Our target is a PTS sugar transporter from Enterococcus.

Target sequence, possibly a single domain: MCSILLVCAGGFSTSMLLQKMQKAADEQGVRVQIEACGTGDVSYFKHYNILLLAPQTAHLEEALKEQYHMPILLIDGLDYGSLAGAAVLKKALEKYSE

Starting antibody Fv, numbered sequentially along each chain: VH: EVQLVESGGGLIQPGGSLRLSCAASGLTLSNYLMSWVRQAPGKGLEWVSVILLSGRTIYADSVKGRFTISRDNSKNTLYLQMNSLRAEDTAVYYCARLDEPFDSWGQGTLVTVSS VL: DIQMTQSPSSLSASVGDRVTITCQASQDIEIDLNWYQQKPGKAPKLLIYDASSLQTGVPSRFSGSGSGTDFTFTISSLQPEDIATYYCQQGYTFPTTFGQGTRLEIK

This is the structural model for those sequences.
Amino acid sequence: MCSILLVCAGGFSTSMLLQKMQKAADEQGVRVQIEACGTGDVSYFKHYNILLLAPQTAHLEEALKEQYHMPILLIDGLDYGSLAGAAVLKKALEKYSE
Amino acid sequence: EVQLVESGGGLIQPGGSLRLSCAASGLTLSNYLMSWVRQAPGKGLEWVSVILLSGRTIYADSVKGRFTISRDNSKNTLYLQMNSLRAEDTAVYYCARLDEPFDSWGQGTLVTVSS
Amino acid sequence: DIQMTQSPSSLSASVGDRVTITCQASQDIEIDLNWYQQKPGKAPKLLIYDASSLQTGVPSRFSGSGSGTDFTFTISSLQPEDIATYYCQQGYTFPTTFGQGTRLEIK
Repeated sequence: MCSILLVCAGGFSTSMLLQKMQKAADEQGVRVQIEACGTGDVSYFKHYNILLLAPQTAHLEEALKEQYHMPILLIDGLDYGSLAGAAVLKKALEKYSE
Repeated sequence: EVQLVESGGGLIQPGGSLRLSCAASGLTLSNYLMSWVRQAPGKGLEWVSVILLSGRTIYADSVKGRFTISRDNSKNTLYLQMNSLRAEDTAVYYCARLDEPFDSWGQGTLVTVSS
Repeated sequence: DIQMTQSPSSLSASVGDRVTITCQASQDIEIDLNWYQQKPGKAPKLLIYDASSLQTGVPSRFSGSGSGTDFTFTISSLQPEDIATYYCQQGYTFPTTFGQGTRLEIK
């Protein structure tokens, strides 16, 4: 089971993106745990397998890599803005399998 | 300016139920991990529950199965439904965002569980 | 669950004294330890996060140090307004937990 953490600056789109990712996982029969948090709460989720950065938090990539040693994927701005849950999930699972 | 205002506390008999509310302004609750933390009179702080951005909930063992945290994003309000109340649940209940640097606490609402 | 143990439980000191409070975690929590001040009748206030980082607006006489299991909170020169109870809290995992508190008084 892959655990996926989305780090974002907040915003209404976060819950919608998580829901669409979970729906895509359910339709594919893939077991995932998907959660989101702000940058101040990442410590509570250190055990997660992969960290996704929203476009608004992309600048934090190197700092978060250094501090937490988690694989990090930057979410494409088009995928984030269109709430492309299936595309984001696919890329996250591909990153996890590397 | 961020304000968190708790309400719904009061005196209740053991076995009773109460629902606490926390109305937020200056902050959108659905953007943050939101917690309830309680403090019995003359005692220390005890974390009670958190609701995550996904809507998933986590509880302290002392309240698991009796308390339910929830939020209504349209009202920007956090709730704590407390069932099967016990004397040891007597405390001031705070709603709080516990992350740094954006620590925010309400002023608390008192729940007294007594016959 | 991670237990947080503070020492001492209470403390009296004079204005101008250096005050030290310790906090021990029951397991390695890296630097994910926070310090709060609570004055009577008020909600807690965050002073120090991630063991040593000073929150905005907090006077520089407050400091924190440590990593792993052993953490220290220091007031370099005690002021009258520092009368409060101080709590450590681990931000490492849920359930997040607080120390039992240290009551600080001026003698």

Every structure and change in binding here is computed, not measured.

## Mutant 1

Following VL Q89F/Y92W, the antibody is predicted to bind less tightly. In CDR-L3, F89 cannot keep glutamine's hydrogen bond to target Y44, and VL E30 loses its salt bridge to target K46. W92 still lies against K46 and new backbone hydrogen bonds appear, but apparently they don't compensate.

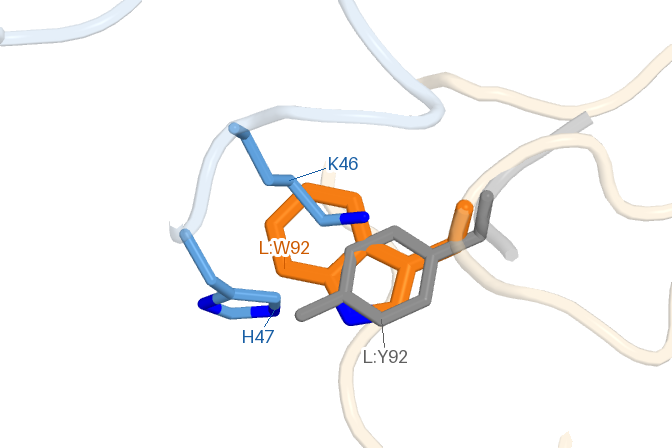
VL Y92W beside target K46 and H47, with the old side chain gray, the new one orange and target residues blue. In every panel, a dashed line is a polar contact in that particular model; the description keeps to bonds found in a majority of the models.

## Mutant 2

With VH L52H and VL D32L, predicted affinity falls sharply. We replace a leucine resting on target E35 and F45, and an aspartate paired with target K46. No reliable pose emerges, so we can't apportion the damage.

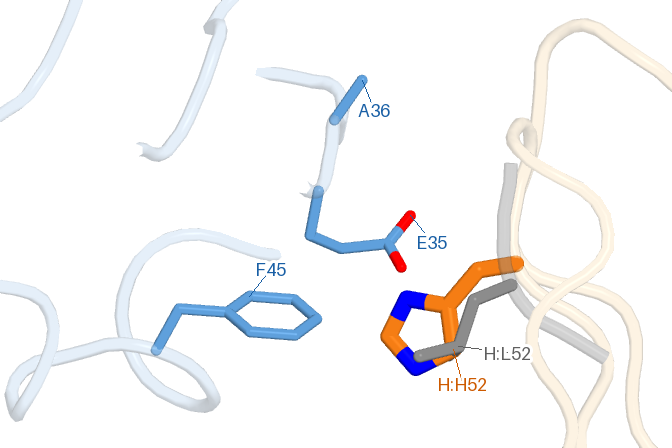
VH L52H, overlaid on the earlier pose, near target E35, A36 and F45.

## Mutant 3

We would expect VL D32V to bind about as tightly as the baseline. Valine keeps this CDR-L1 position against target S43, while VL D32 and E30 give up their salt bridges to target K46. That charge pairing looks dispensable, but with no gain we keep the starting design.

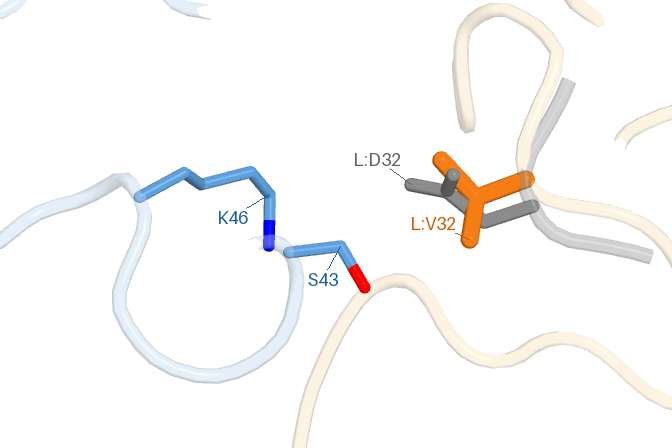
VL D32V beside target S43 and K46.

## Mutant 4

If we make VH L52R and VL F94R, the complex is predicted to form far less readily. The original side chains cover target F45 and Y44, respectively. Arginines probably suit this aromatic patch poorly, though there is no trustworthy pose to inspect.

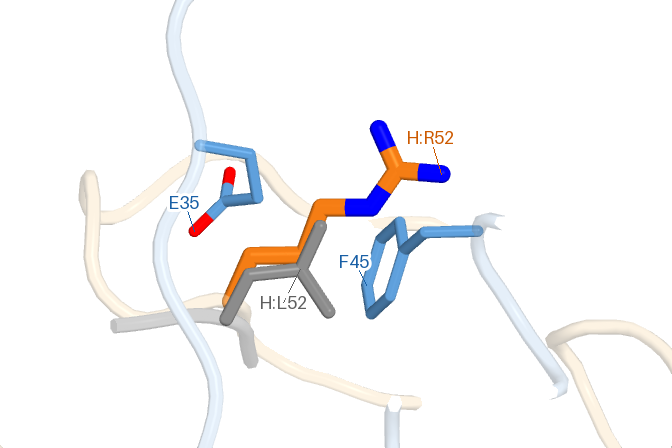
VH L52R, overlaid on the earlier pose, near target E35 and F45.

## Mutant 5

Under VH L53I, the modelled interface becomes stronger. This CDR-H2 residue keeps its backbone hydrogen bond to target E35 and its contact with A36, but trades target C37 for S15. Isoleucine branches closer to the backbone, which may fit better between strand and helix. The gain comes despite losing the salt bridges to target K46, and this becomes our baseline.

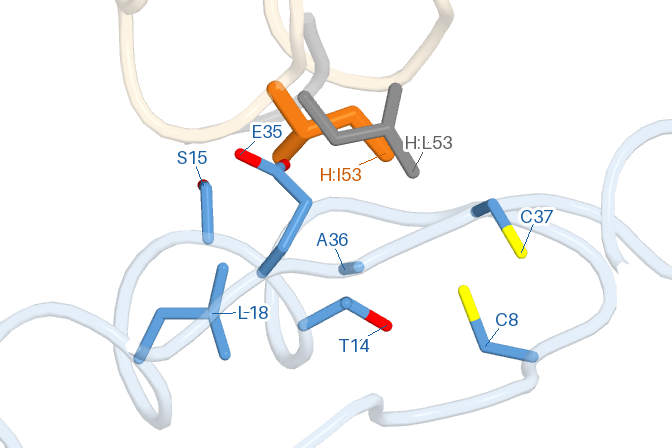
VH L53I among target residues including S15, E35, A36 and C37.

## Mutant 6

Following VH E100K and VL Y92E, the antibody should bind much less tightly, according to the model. Removing E100 from beside the negative target D41 sounds helpful, but we also lose the tyrosine ring lying against target K46. The pose becomes uncertain, leaving the cause open.

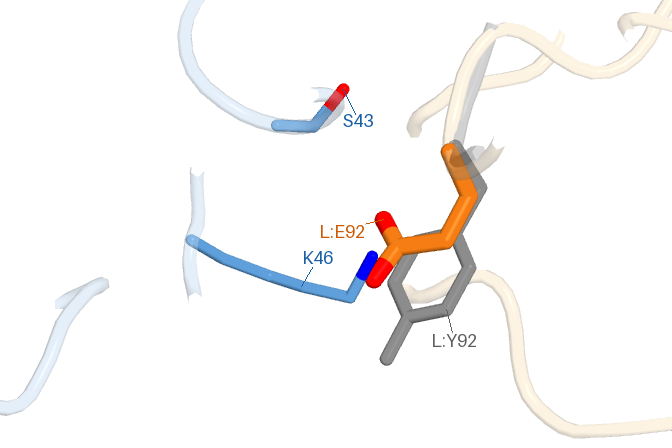
VL Y92E, overlaid on the earlier pose, near target S43 and K46.

## Mutant 7

With VH I53P/D99A, computed affinity drops steeply, and no convincing pose remains. Alanine removes a like charge near target D41. Proline, though, constrains the loop and has no backbone NH, so it could disrupt the hydrogen bond to target E35. That makes it a suspect, although it isn't tested alone.

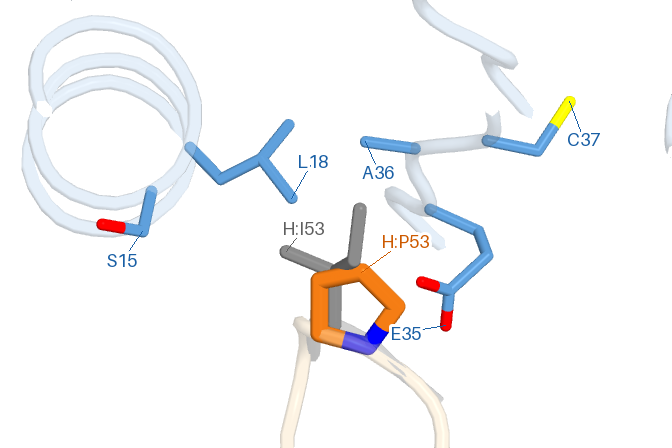
VH I53P, overlaid on the earlier pose, near target S15, L18 and E35 to C37.

## Mutant 8

We would expect VH E100K with VL E30D to bind more tightly than the baseline. Neither new residue makes a steady contact, and VL E30 only grazed target Q67 before. But the negative E100 is gone from beside target D41, VH D99 eases away too, and VH L98 and VL Q89 engage target Y44.

Reduced repulsion is a plausible explanation, though we can't separate the substitutions. We carry both forward. Since E100K is tolerated here, VL Y92E looks the likelier problem in mutant 6.

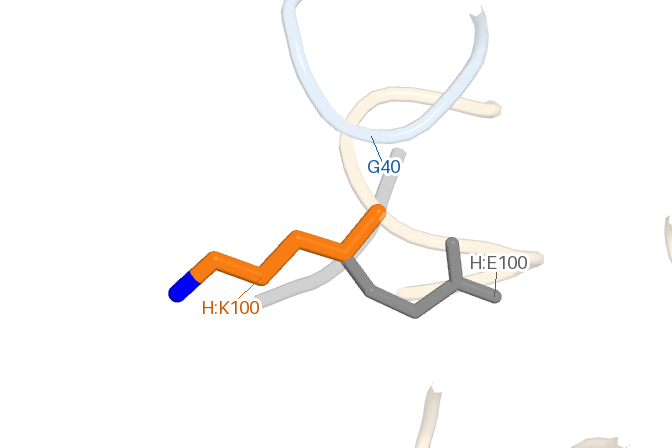
VH E100K near target G40.

## Mutant 9

If we make VH D99S, the complex is predicted to form about as readily. In CDR-H3, aspartate and serine alike only brush target G40 and D41, so there may be little repulsion left to relieve. VH R56 also loses its hydrogen bond to target Y48, with no evident net cost. The baseline stays.

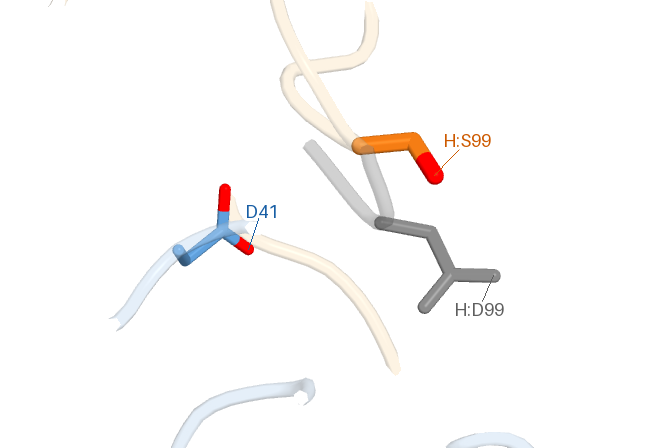
VH D99S beside target D41.

## Mutant 10

Under VH I53R, the predicted interface becomes much weaker. Arginine does find a salt bridge to target D41 and a hydrogen bond to G40, but in a different pose, giving up target S15, A36 and E35. The original site seems to prefer a compact hydrophobe.

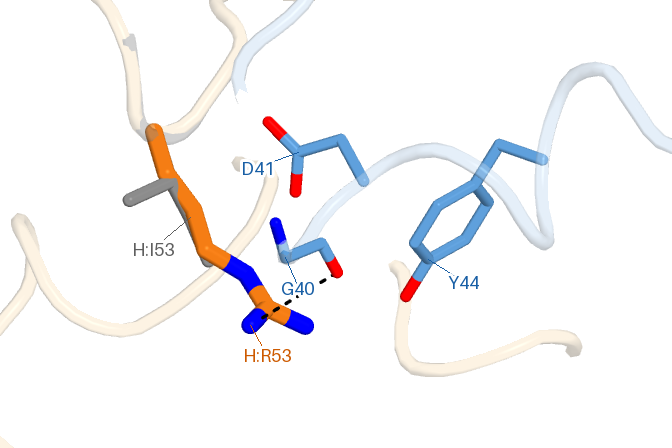
VH I53R near target G40, D41 and Y44, with the old binder overlaid on the new pose.

## Mutant 11

Following VH Y32F/S54G, the antibody is expected to bind far less tightly. Y32 only skimmed target G10, and phenylalanine makes no steady contact. Glycine keeps the backbone hydrogen bond to target E35, but loses serine's hydroxyl bond to it and the packing on target L18. I suspect the serine matters more, though the pair doesn't prove it.

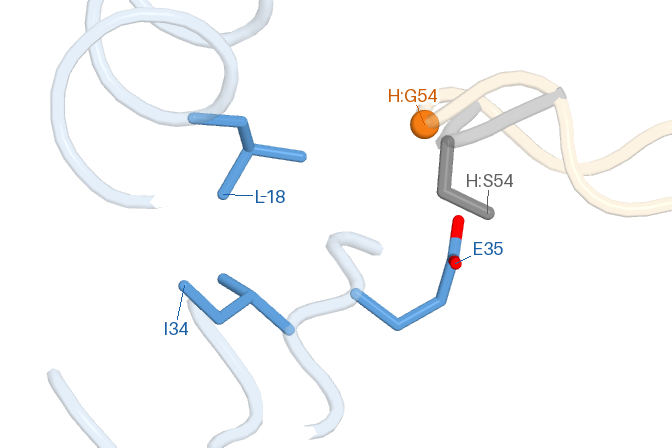
VH S54G beside target L18, I34 and E35.

## Mutant 12

With VL D32A/T96H, modelled affinity falls a long way. D32 rested against target S43 and T96 against Y44. Now the antibody docks differently, with alanine just grazing target A9 and histidine D41. Shrinking one side chain or enlarging the other could spoil the fit along that helix.

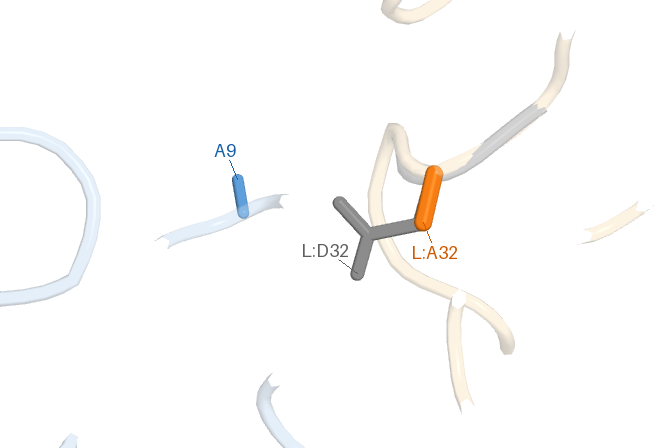
VL D32A near target A9, with the old binder overlaid on the new pose.

## Mutant 13

We would expect VH R56E with VL D32K to bind much more weakly than the baseline. R56 held target Q33, I34 and Y48 and formed a salt bridge with E35, which glutamate would repel. Both new residues find partners elsewhere on the target, E56 at S13 and Q56, and K32 at D76, though close to the like-charged K91.

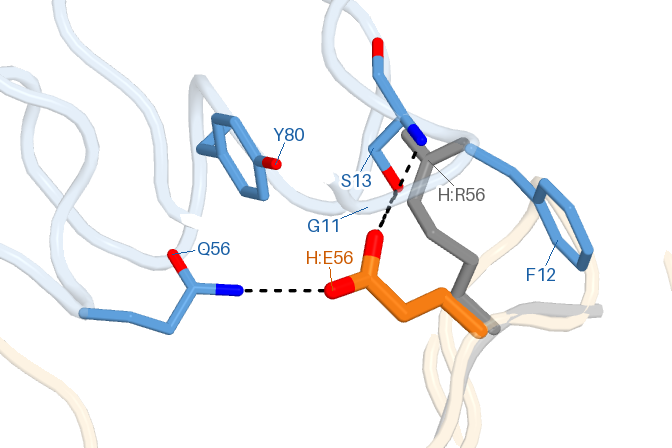
VH R56E near target residues including S13 and Q56, with the old binder overlaid on the new pose.

## Mutant 14

If we make VL F94V, the complex is predicted to form far less readily, with no dependable pose. This substitution stands alone, so it is informative. Phenylalanine packs against target Y44, and valine, though hydrophobic, presumably lacks the reach and flat face to replace it.

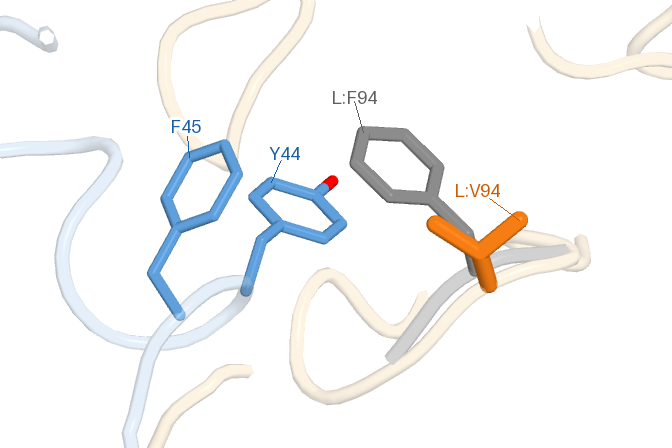
VL F94V, overlaid on the earlier pose, near target Y44 and F45.

## Mutant 15

Under VH R56Q and VL G91T, the computed interface becomes far weaker. Glutamine keeps none of arginine's contacts around target E35. Threonine, perhaps too bulky here, loses glycine's backbone hydrogen bond to target S43 and meets target F12 instead. The pose shifts, and hydrogen bonds to target Y44 and K46 go too.

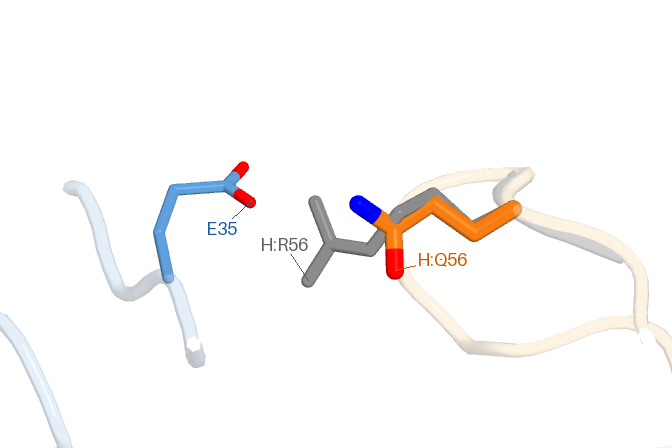
VH R56Q near target E35, with the old binder overlaid on the new pose.

## Mutant 16

Following VL D32G, the antibody is predicted to bind much less tightly. Contact with target S43 disappears and the pose changes. Remember that valine was tolerated here, on an earlier baseline. So this position may need some bulk, or less flexibility than glycine allows, more than it needs a charge.

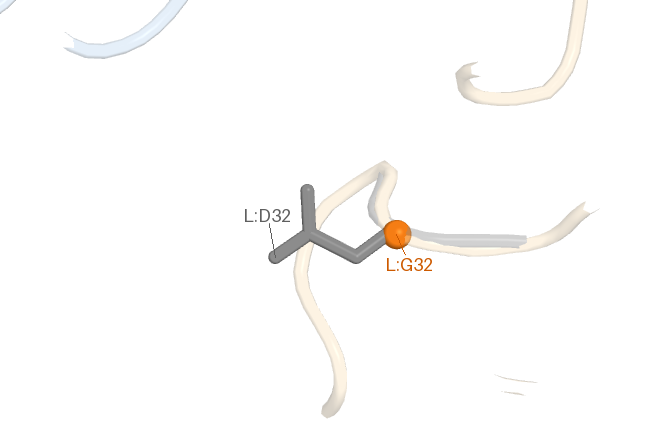
VL D32G, with the old binder overlaid on the new pose and no target residue close enough to draw.

## Mutant 17

With VH L33I and VL S53K, predicted affinity rises. In CDR-H1, isoleucine packs against target C37 and F45 just as leucine did, and VL position 53 makes no steady contact before or after. Nearby, VH N31 gains hydrogen bonds to target S15 and the G11 backbone. The loop may sit better, but we can't credit either substitution alone. We keep both.

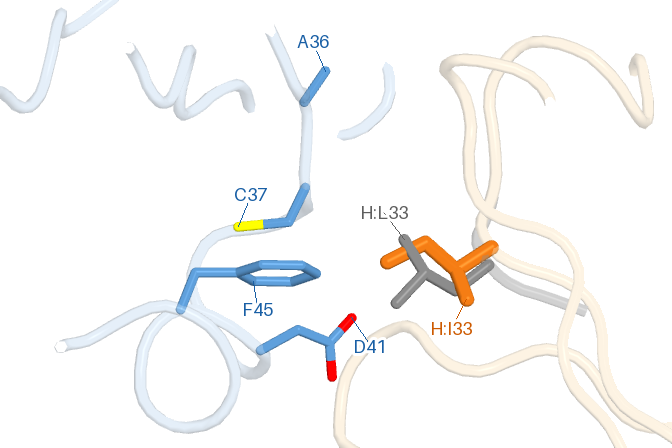
VH L33I beside target A36, C37, D41 and F45.

## What the target asks for

Our best design carries VH L33I/L53I/E100K and VL E30D/S53K. It is predicted to bind far better than the start, with a confidently modelled interface.

Final sequence: VH: EVQLVESGGGLIQPGGSLRLSCAASGLTLSNYIMSWVRQAPGKGLEWVSVILISGRTIYADSVKGRFTISRDNSKNTLYLQMNSLRAEDTAVYYCARLDKPFDSWGQGTLVTVSS VL: DIQMTQSPSSLSASVGDRVTITCQASQDIDIDLNWYQQKPGKAPKLLIYDASKLQTGVPSRFSGSGSGTDFTFTISSLQPEDIATYYCQQGYTFPTTFGQGTRLEIK

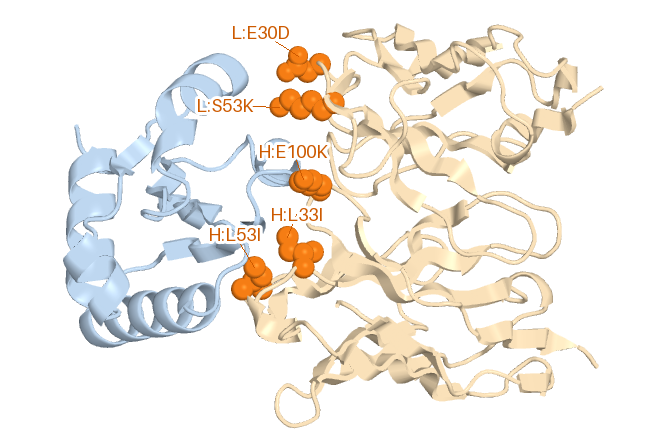
The final complex, with the target pale blue, the binder pale orange and side chains that differ from the start as orange spheres.

Along the target's Q33 to C37 strand and neighboring F45, the predictions favor aliphatic side chains at VH 33, 52 and 53, with isoleucine at 53 the only gain isolated to a single substitution. They also favor keeping VH S54 and R56 to meet target E35 with a hydroxyl and a positive charge, while VH N31 hydrogen-bonds to target G11 and S15.

Around target S43, Y44 and K46, they favor the aromatic ring of VL F94 and some bulk at VL 32. Evidence from paired substitutions also supports keeping VL Q89, G91, Y92 and T96. Near target D41, less negative charge at VH 100 may help, whereas salt bridges to target K46 appear optional.

On this evidence, avoid arginine at VH 53, glycine at VL 32 and valine at VL 94, and be wary of proline in CDR-H2 or new charges against the aromatic patch. The predictions favor small refinements that preserve the pose over new contacts gained by abandoning it.